Interviewer: The target is a nitroreductase family deazaflavin-dependent oxidoreductase: MSDFNDWNSKIIDEFRAKGGKGLAQFGDALLLLHHTGARSGVERVSPLAYFDDGDRLVIVASKGGAPQNPDWFYNLKAHPDTKIEVGTETRAVRAAEIAGDDYEQTWARVTAAMPGFADYQTKTTRRIPLVALHGVE

The starting binder is a nanobody: EVQLVESGGGVVQPGGSLRLSCAASGFTLTNWSMSWVRQAPGKGPEWVSSIIVYKGKILYADSVKGRFTISRDNSKNTLYLQMNSLRPEDTALYYCAKELFYNATLEYSSQGTLVTVSS

Predicted complex (target, then binder):
């Protein structure tokens, strides 16, 4: 990958052109997360894989098993009311970190569907956070 | 250490067939979305096909639909690309790639396997 920003822009363009479906490396399981910088206030858009957990969507703060959480995790803690693009829809959501027994059960479902996230957990001592995205209205 | 080693390339006439292999080590291939990417001489990389782990979807670029088939063999930890009805424009260096979930990137192999379609 020659430039991280260039790659994200290409993924975002493909997402919007194809209505979030049939994407080269994600199929239908990509969303665009809008998040606001916790300190800067700058709005950003990040393409993320998601797990469809029925009445909520789940995103995983794996950062490939890096020792620190991704910036979007902290941005969502600071500004949990935001929006996502899923398919052709822009949806208002409230982000919430999944904790307790819900975490254990949700992690099991996520890693059963996307086993690579379990591999990422083996690369770090931090517990990889799960964030629920709940539709609002 | 993650390694991807491609093989099966060669020279074929138009209309011919080849089967590419990508042997994986250092990870369980079936746990990850896997892709084939090609690069023709003087051109940038072009996505060819993917097997998506979540919900089991298989995808092809429009240019190869109906001619190429992606598959894998769990017992051999190997990804395949069956290429039929080959055309001169399929001439390229073919790479396999593993998806990196956290930033929408692919991890490419270092070598690739060359396919040349010419009469």
């Amino acid at each position: 990958m020659s430039d991280f920003n260039d790659w994200n822009s290409k993924i975002i363009d493909e997402f919007r052109a194809k209505g979030g479906k049939g994407l080269a490396q994600f199929g239908d399981a990509l969303l665009l997360l809008h998040h606001t910088g916790a300190r800067s206030g700058v709005e950003r858009v990040s393409p993320l894989a998601y797990f469809d957990d029925g009445d909520r969507l789940v995103i995983v703060a794996s950062k490939g098993g890096a020792p620190q959480n991704p910036d979007w995790f902290y941005n969502l803690k600071a500004h949990p009311d935001t929006k996502i693009e899923v398919g052709t829809e822009t949806r208002a959501v409230r982000a919430a970190e999944i904790a307790g027994d819900d975490y254990e059960q949700t992690w099991a479902r996520v890693t059963a569907a996307m086993p690579g996230f379990a591999d990422y957990q083996t690369k770090t001592t931090r517990r990889i956070p799960l964030v629920a995205l709940h539709g609002v209205e | 250490e993650v390694q991807l080693v491609e093989s099966g390339g060669g020279v074929v006439q138009p209309g011919g067939s080849l089967r590419l292999s990508c042997a994986a080590s250092g990870f369980t291939l079936t746990n990850w979305s896997m892709s084939w990417v090609r690069q023709a001489p003087g051109k940038g990389p072009e996505w060819v096909s993917s097997i998506i782990v979540y919900k089991g979807k298989i995808l092809y670029a429009d240019s190869v639909k109906g001619r190429f088939t992606i598959s894998r063999d769990n017992s051999k930890n190997t990804l395949y690309l069956q290429m039929n009805s080959l055309r001169p424009e399929d001439t390229a260096l073919y790479y396999c790639a593993k998806e990196l979930f956290y930033n929408a990137t692919l991890e490419y192999s270092s070598q690739g396997t060359l396919v040349t379609v010419s009469s």

Where do they meet?

Designer: The site spans target helices carrying F4, W7, I11 and P115 to Y120, and loops including A24 to D28 and S62 to G64. Numbering is sequential along each chain, not by an antibody scheme. The structures are modelled, so every effect on binding is a prediction, not a measurement.

Interviewer: With the start as parent, take I52T+F101I. Binder I52 touches target Q25 and F26. Binder F101 lies against target G116, F117 and Y120, its backbone hydrogen-bonding to Y120.

Designer: This is predicted to impair binding greatly. No reliable pose emerges. Both changes trim hydrophobic surface, which may explain it.

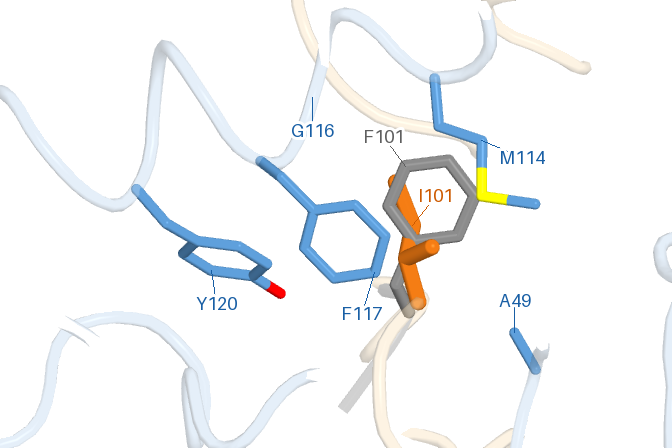
F101I beside target G116, F117 and Y120, with the old side chain gray, the new orange and target residues blue. Dashes in these pictures mark polar contacts in a single prediction; the text counts only contacts that most of the models share.

Interviewer: What about T105P+L106V? T105 rests on target W7, and L106 on target Q25.

Designer: It scores below the parent. Valine keeps Q25, but proline only grazes target F4, and binder A104 loses target I11 and F26. Proline may distort the loop.

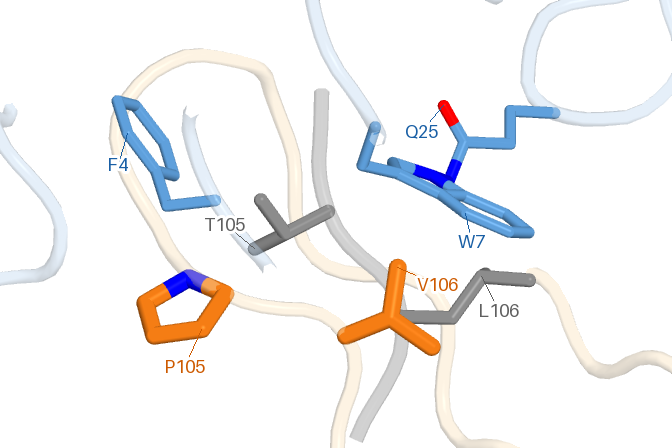
T105P+L106V near target F4, W7 and Q25, with the old binder overlaid on the new pose.

Interviewer: And S50A+Y102W? S50 hydrogen-bonds to the target's A24 backbone, while Y102 meets target K63 and G64.

Designer: Predicted binding is about unchanged. Alanine drops the hydrogen bond, tryptophan adds target Y120, and binder A104 loses target I11. These effects may be small or may cancel. The parent stays.

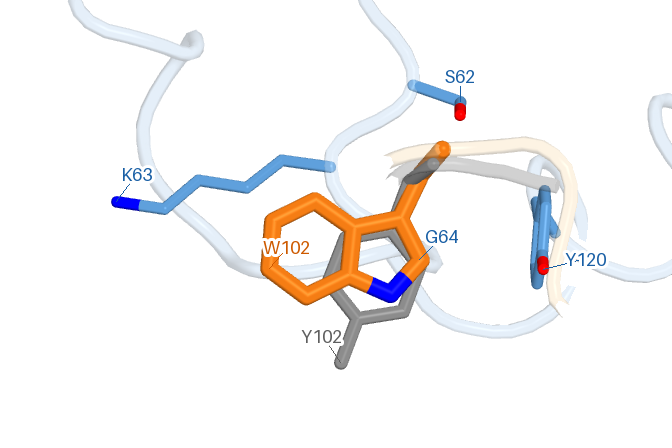
Y102W beside target K63, G64 and Y120.

Interviewer: W32M+T105L? W32 contacts target G116, D119 and Y120, hydrogen-bonding to D119, and T105 touches target W7.

Designer: A large predicted loss, with no dependable pose. Methionine lacks tryptophan's broad ring and hydrogen-bond donor, though leucine could contribute too.

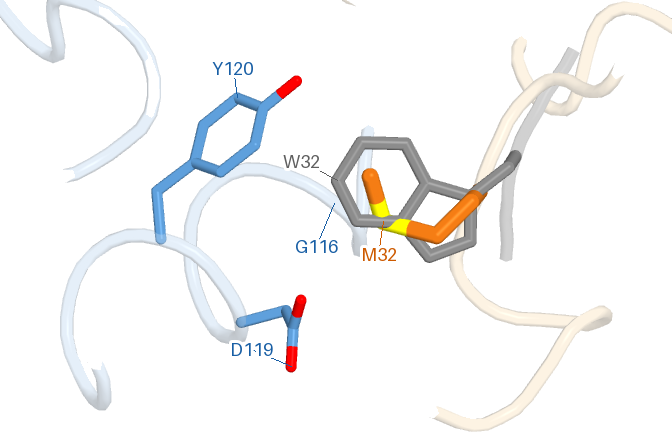
W32M beside target G116, D119 and Y120.

Interviewer: S50G+F101M changes the serine bonded to target A24 and the ring against target G116, F117 and Y120.

Designer: It scores level with the parent and is not kept. Methionine preserves the ring's contacts, while glycine makes no lasting contact. Binder L59 and A104 lose target G22 and I11, respectively. Neither the hydroxyl nor the ring seems essential.

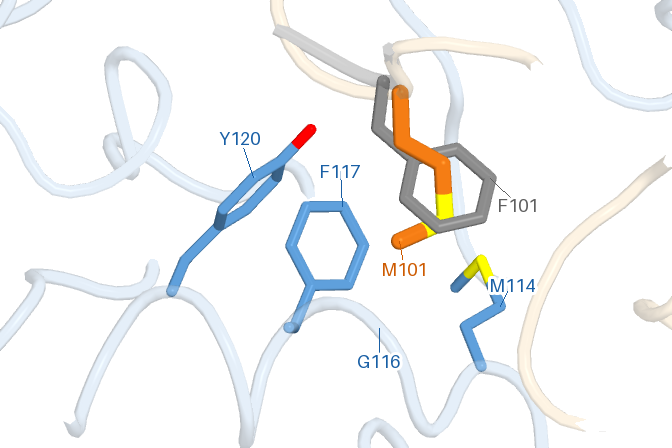
F101M beside target G116, F117 and Y120.

Interviewer: N31R+F101L replaces that same ring. N31 touches target P115 and shares a backbone hydrogen bond with target G116.

Designer: This is expected to enhance affinity, and it becomes the parent. Both positions keep their contacts, and arginine adds a hydrogen bond to the target's P115 backbone and a salt bridge to D119. Binder W47 gains target Q25, though the G22 and I11 contacts go again. The charge pairing plausibly helps, but neither change is isolated.

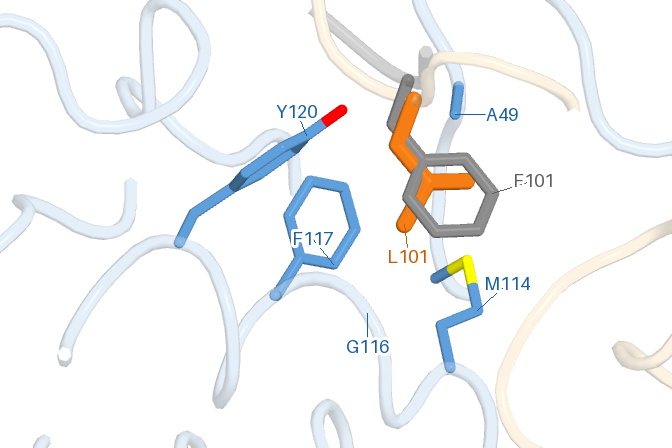
F101L beside target G116, F117 and Y120.

Interviewer: Y102L+T105D? In this parent, Y102 contacts target K63, G64 and Y120, while T105 brushes target W7 and F26.

Designer: It is expected to be a much weaker binder. Leucine retains only K63, which aspartate merely grazes. Binder K98 also nears target K123, so repulsion may compound the lost packing.

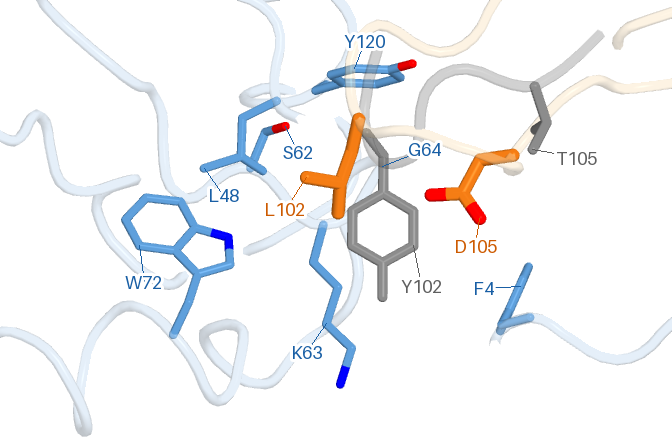
Y102L+T105D near target K63, G64 and Y120.

Interviewer: R31M+S50D? R31 bonds with target P115, G116 and D119, and S50 now just skims target A24 and Q25.

Designer: That scores far below the parent, without a trustworthy pose. Methionine cannot form the salt bridge, and aspartate may bury an unpaired charge.

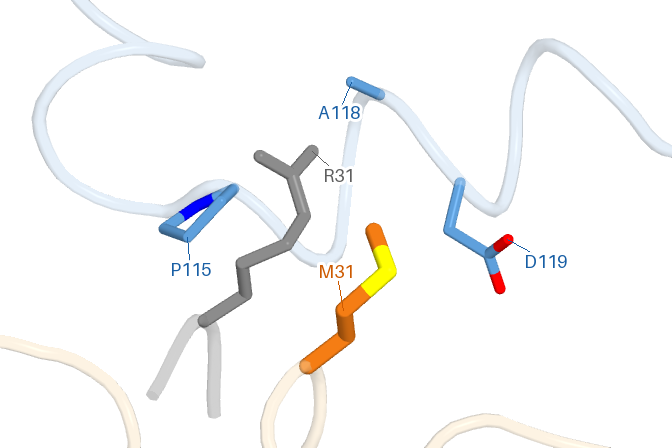
R31M beside target P115, A118 and D119.

Interviewer: W32Y+K57R changes the tryptophan on target G116, D119 and Y120, and a lysine salt-bridged to target D28.

Designer: It is expected to reduce affinity. Both new residues reproduce the old contacts, so those do not explain the result.

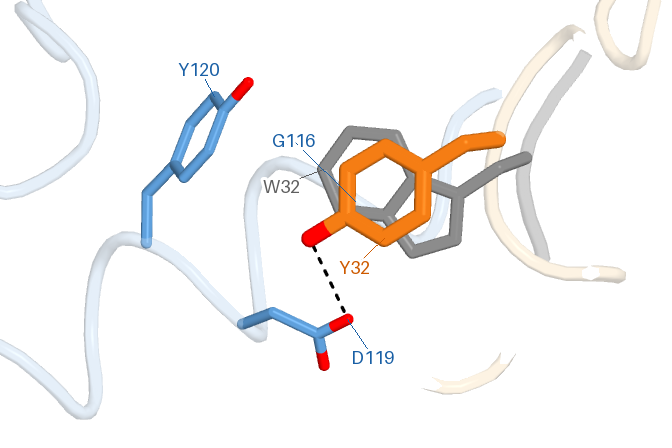
W32Y beside target G116, D119 and Y120.

Interviewer: L101I+T105L? L101 sits against target G116, F117 and Y120, while T105 lightly meets target W7 and F26.

Designer: The predicted loss is large. Isoleucine keeps the backbone bond to Y120 but stops packing against it, and L105 meets target F4. Binder E99 loses target F26, binder Y102 loses target G64, and binder K98 approaches target K123. Isoleucine's branching near the backbone may shift the loop.

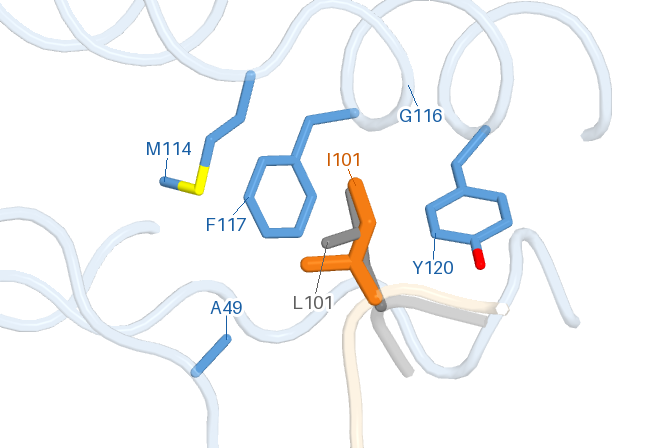
L101I beside target G116, F117 and Y120.

Interviewer: K55Y+L106S? K55 hardly reaches target D52, and L106 leans on target Q25.

Designer: The pair is predicted to impair binding severely. The pose is too uncertain for contacts to say why.

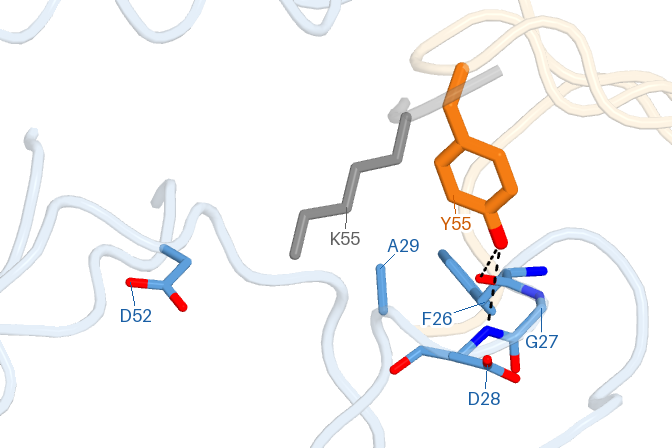
K55Y near target D28, A29 and D52.

Interviewer: R31H+G56K? R31 holds target P115, G116 and D119, while G56 has no stable partner.

Designer: A predicted gain, and the new parent. Histidine keeps P115 and G116, losing the hydrogen bond to P115, and trades the D119 salt bridge for packing and a hydrogen bond. It may fit more snugly. K56 finds no steady contact, though it could act indirectly.

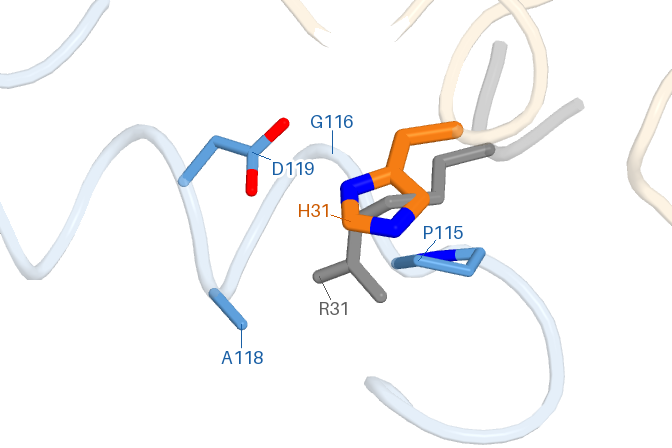
R31H beside target P115, G116 and D119.

Interviewer: T105R+L106S? Here T105 touches target W7, and L106 touches target F26.

Designer: This is predicted to improve binding, and both changes carry forward. Arginine lies against target F4 and W7. Serine and binder Y108 both hydrogen-bond to target Q25, while binder A104 loses target L30. A long cationic side chain probably suits the aromatic rings, and a hydroxyl the glutamine amide, but the credit cannot be divided.

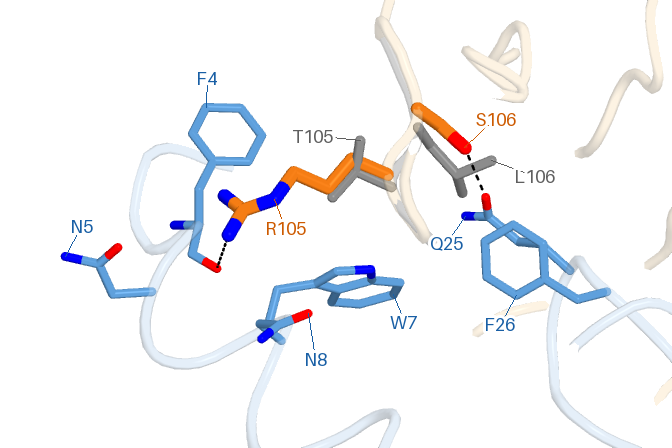
T105R+L106S near target F4, W7, Q25 and F26.

Interviewer: W32F+V53R? W32 still covers target G116, D119 and Y120, and V53 brushes target A113, M114 and P115.

Designer: This variant is expected to bind far more weakly, and has no convincing pose. Phenylalanine cannot donate the hydrogen bond to D119, and arginine may crowd a nonpolar patch.

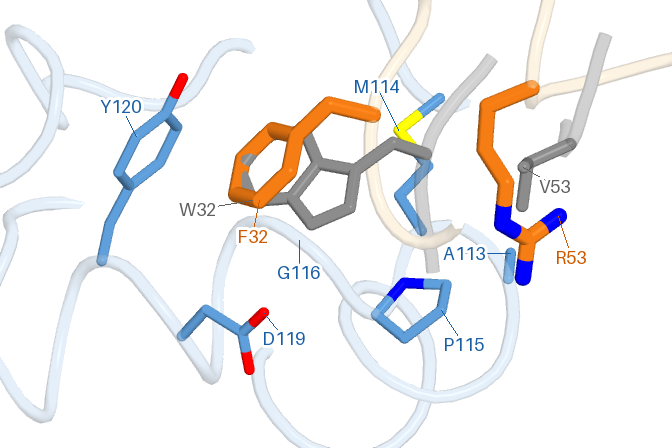
W32F+V53R near target A113, M114, P115 and D119.

Interviewer: L100F+S106G? L100 grazes target Y120, and S106 bonds to target Q25.

Designer: It scores far below the parent. Phenylalanine only skims target Q25, F26 and Y120. Binder positions 47, 106 and 108 all lose Q25, and binder Y102 loses Y120. That apparently outweighs new contacts from binder S50, I52 and Y54.

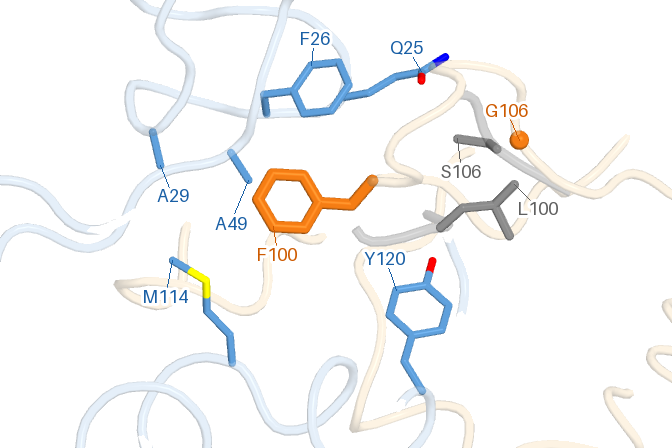
L100F+S106G near target Q25, F26 and Y120.

Interviewer: L101H+N103Q? L101 contacts target G116, F117 and Y120, while N103 just reaches target P47.

Designer: It is expected to reduce affinity sharply. Histidine only brushes target A49 and M114, glutamine grazes target F4, and binder S106 and Y108 lose their bonds to target Q25. A polar ring probably suits leucine's hydrophobic niche poorly.

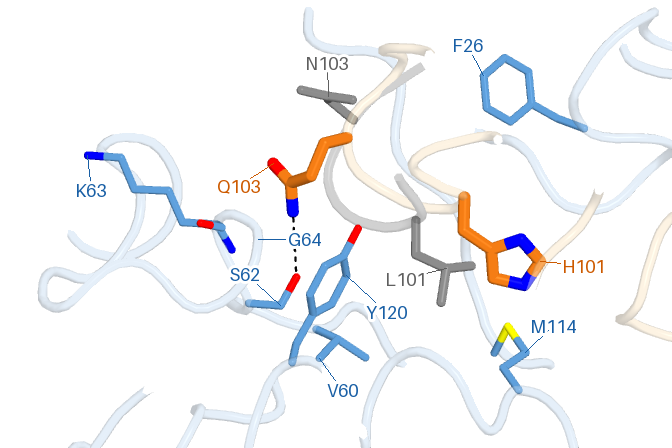
L101H+N103Q near target F26, M114 and Y120.

Interviewer: W32K+R105Y? W32 lies on target G116, D119 and Y120, and R105 on target F4 and W7.

Designer: A large predicted loss, with no settled pose. Lysine could pair with D119 but probably cannot replace the ring's packing. Tyrosine's share is unclear.

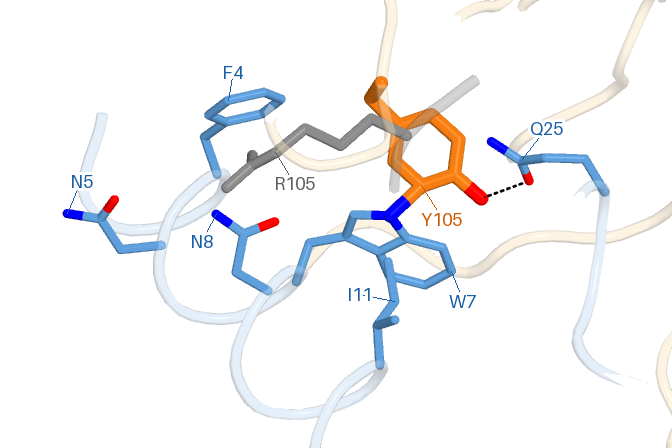
R105Y near target F4, W7 and I11.

Interviewer: Which design comes out best overall?

Designer: The one carrying N31H+G56K+F101L+T105R+L106S. Its modelled interface is confident, and it is expected to be a much stronger binder than the start: EVQLVESGGGVVQPGGSLRLSCAASGFTLTHWSMSWVRQAPGKGPEWVSSIIVYKKKILYADSVKGRFTISRDNSKNTLYLQMNSLRPEDTALYYCAKELLYNARSEYSSQGTLVTVSS

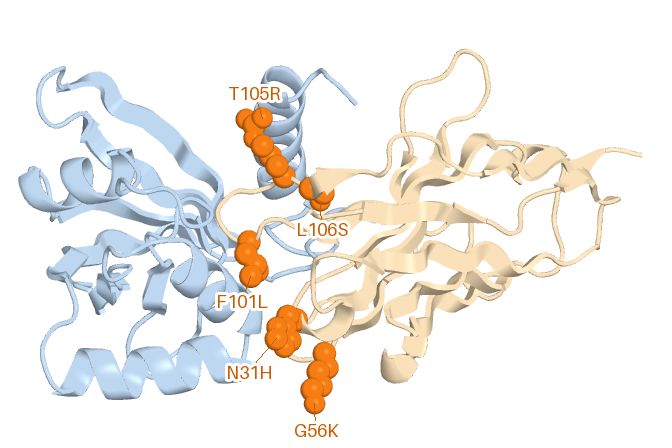
The final complex, target pale blue and binder pale orange, with side chains that differ from the start as orange spheres.

Interviewer: So what does this target want from a binder?

Designer: Along the target's P115 to Y120 helix, the predictions favor histidine or arginine at binder position 31 to engage D119, tryptophan at 32 for packing and hydrogen bonding, and leucine at 101, where phenylalanine and methionine also seem to fit. They favor an aromatic at 102 against target K63 and G64, and arginine at 105 on target F4 and W7, together with serine at 106 for target Q25.

The supporting contacts are binder W47 on target A24, binder I52, E99 and A104 around target F26, binder Y54 on target F51 and M114, and binder K57 paired with target D28.

The predictions argue against replacing binder W32, or using isoleucine or histidine at 101, leucine at 102, or proline, aspartate or leucine at 105. Every variant pairs two changes, however, so these are inferences, and context matters: L106S appears in both a predicted gain and a large predicted loss.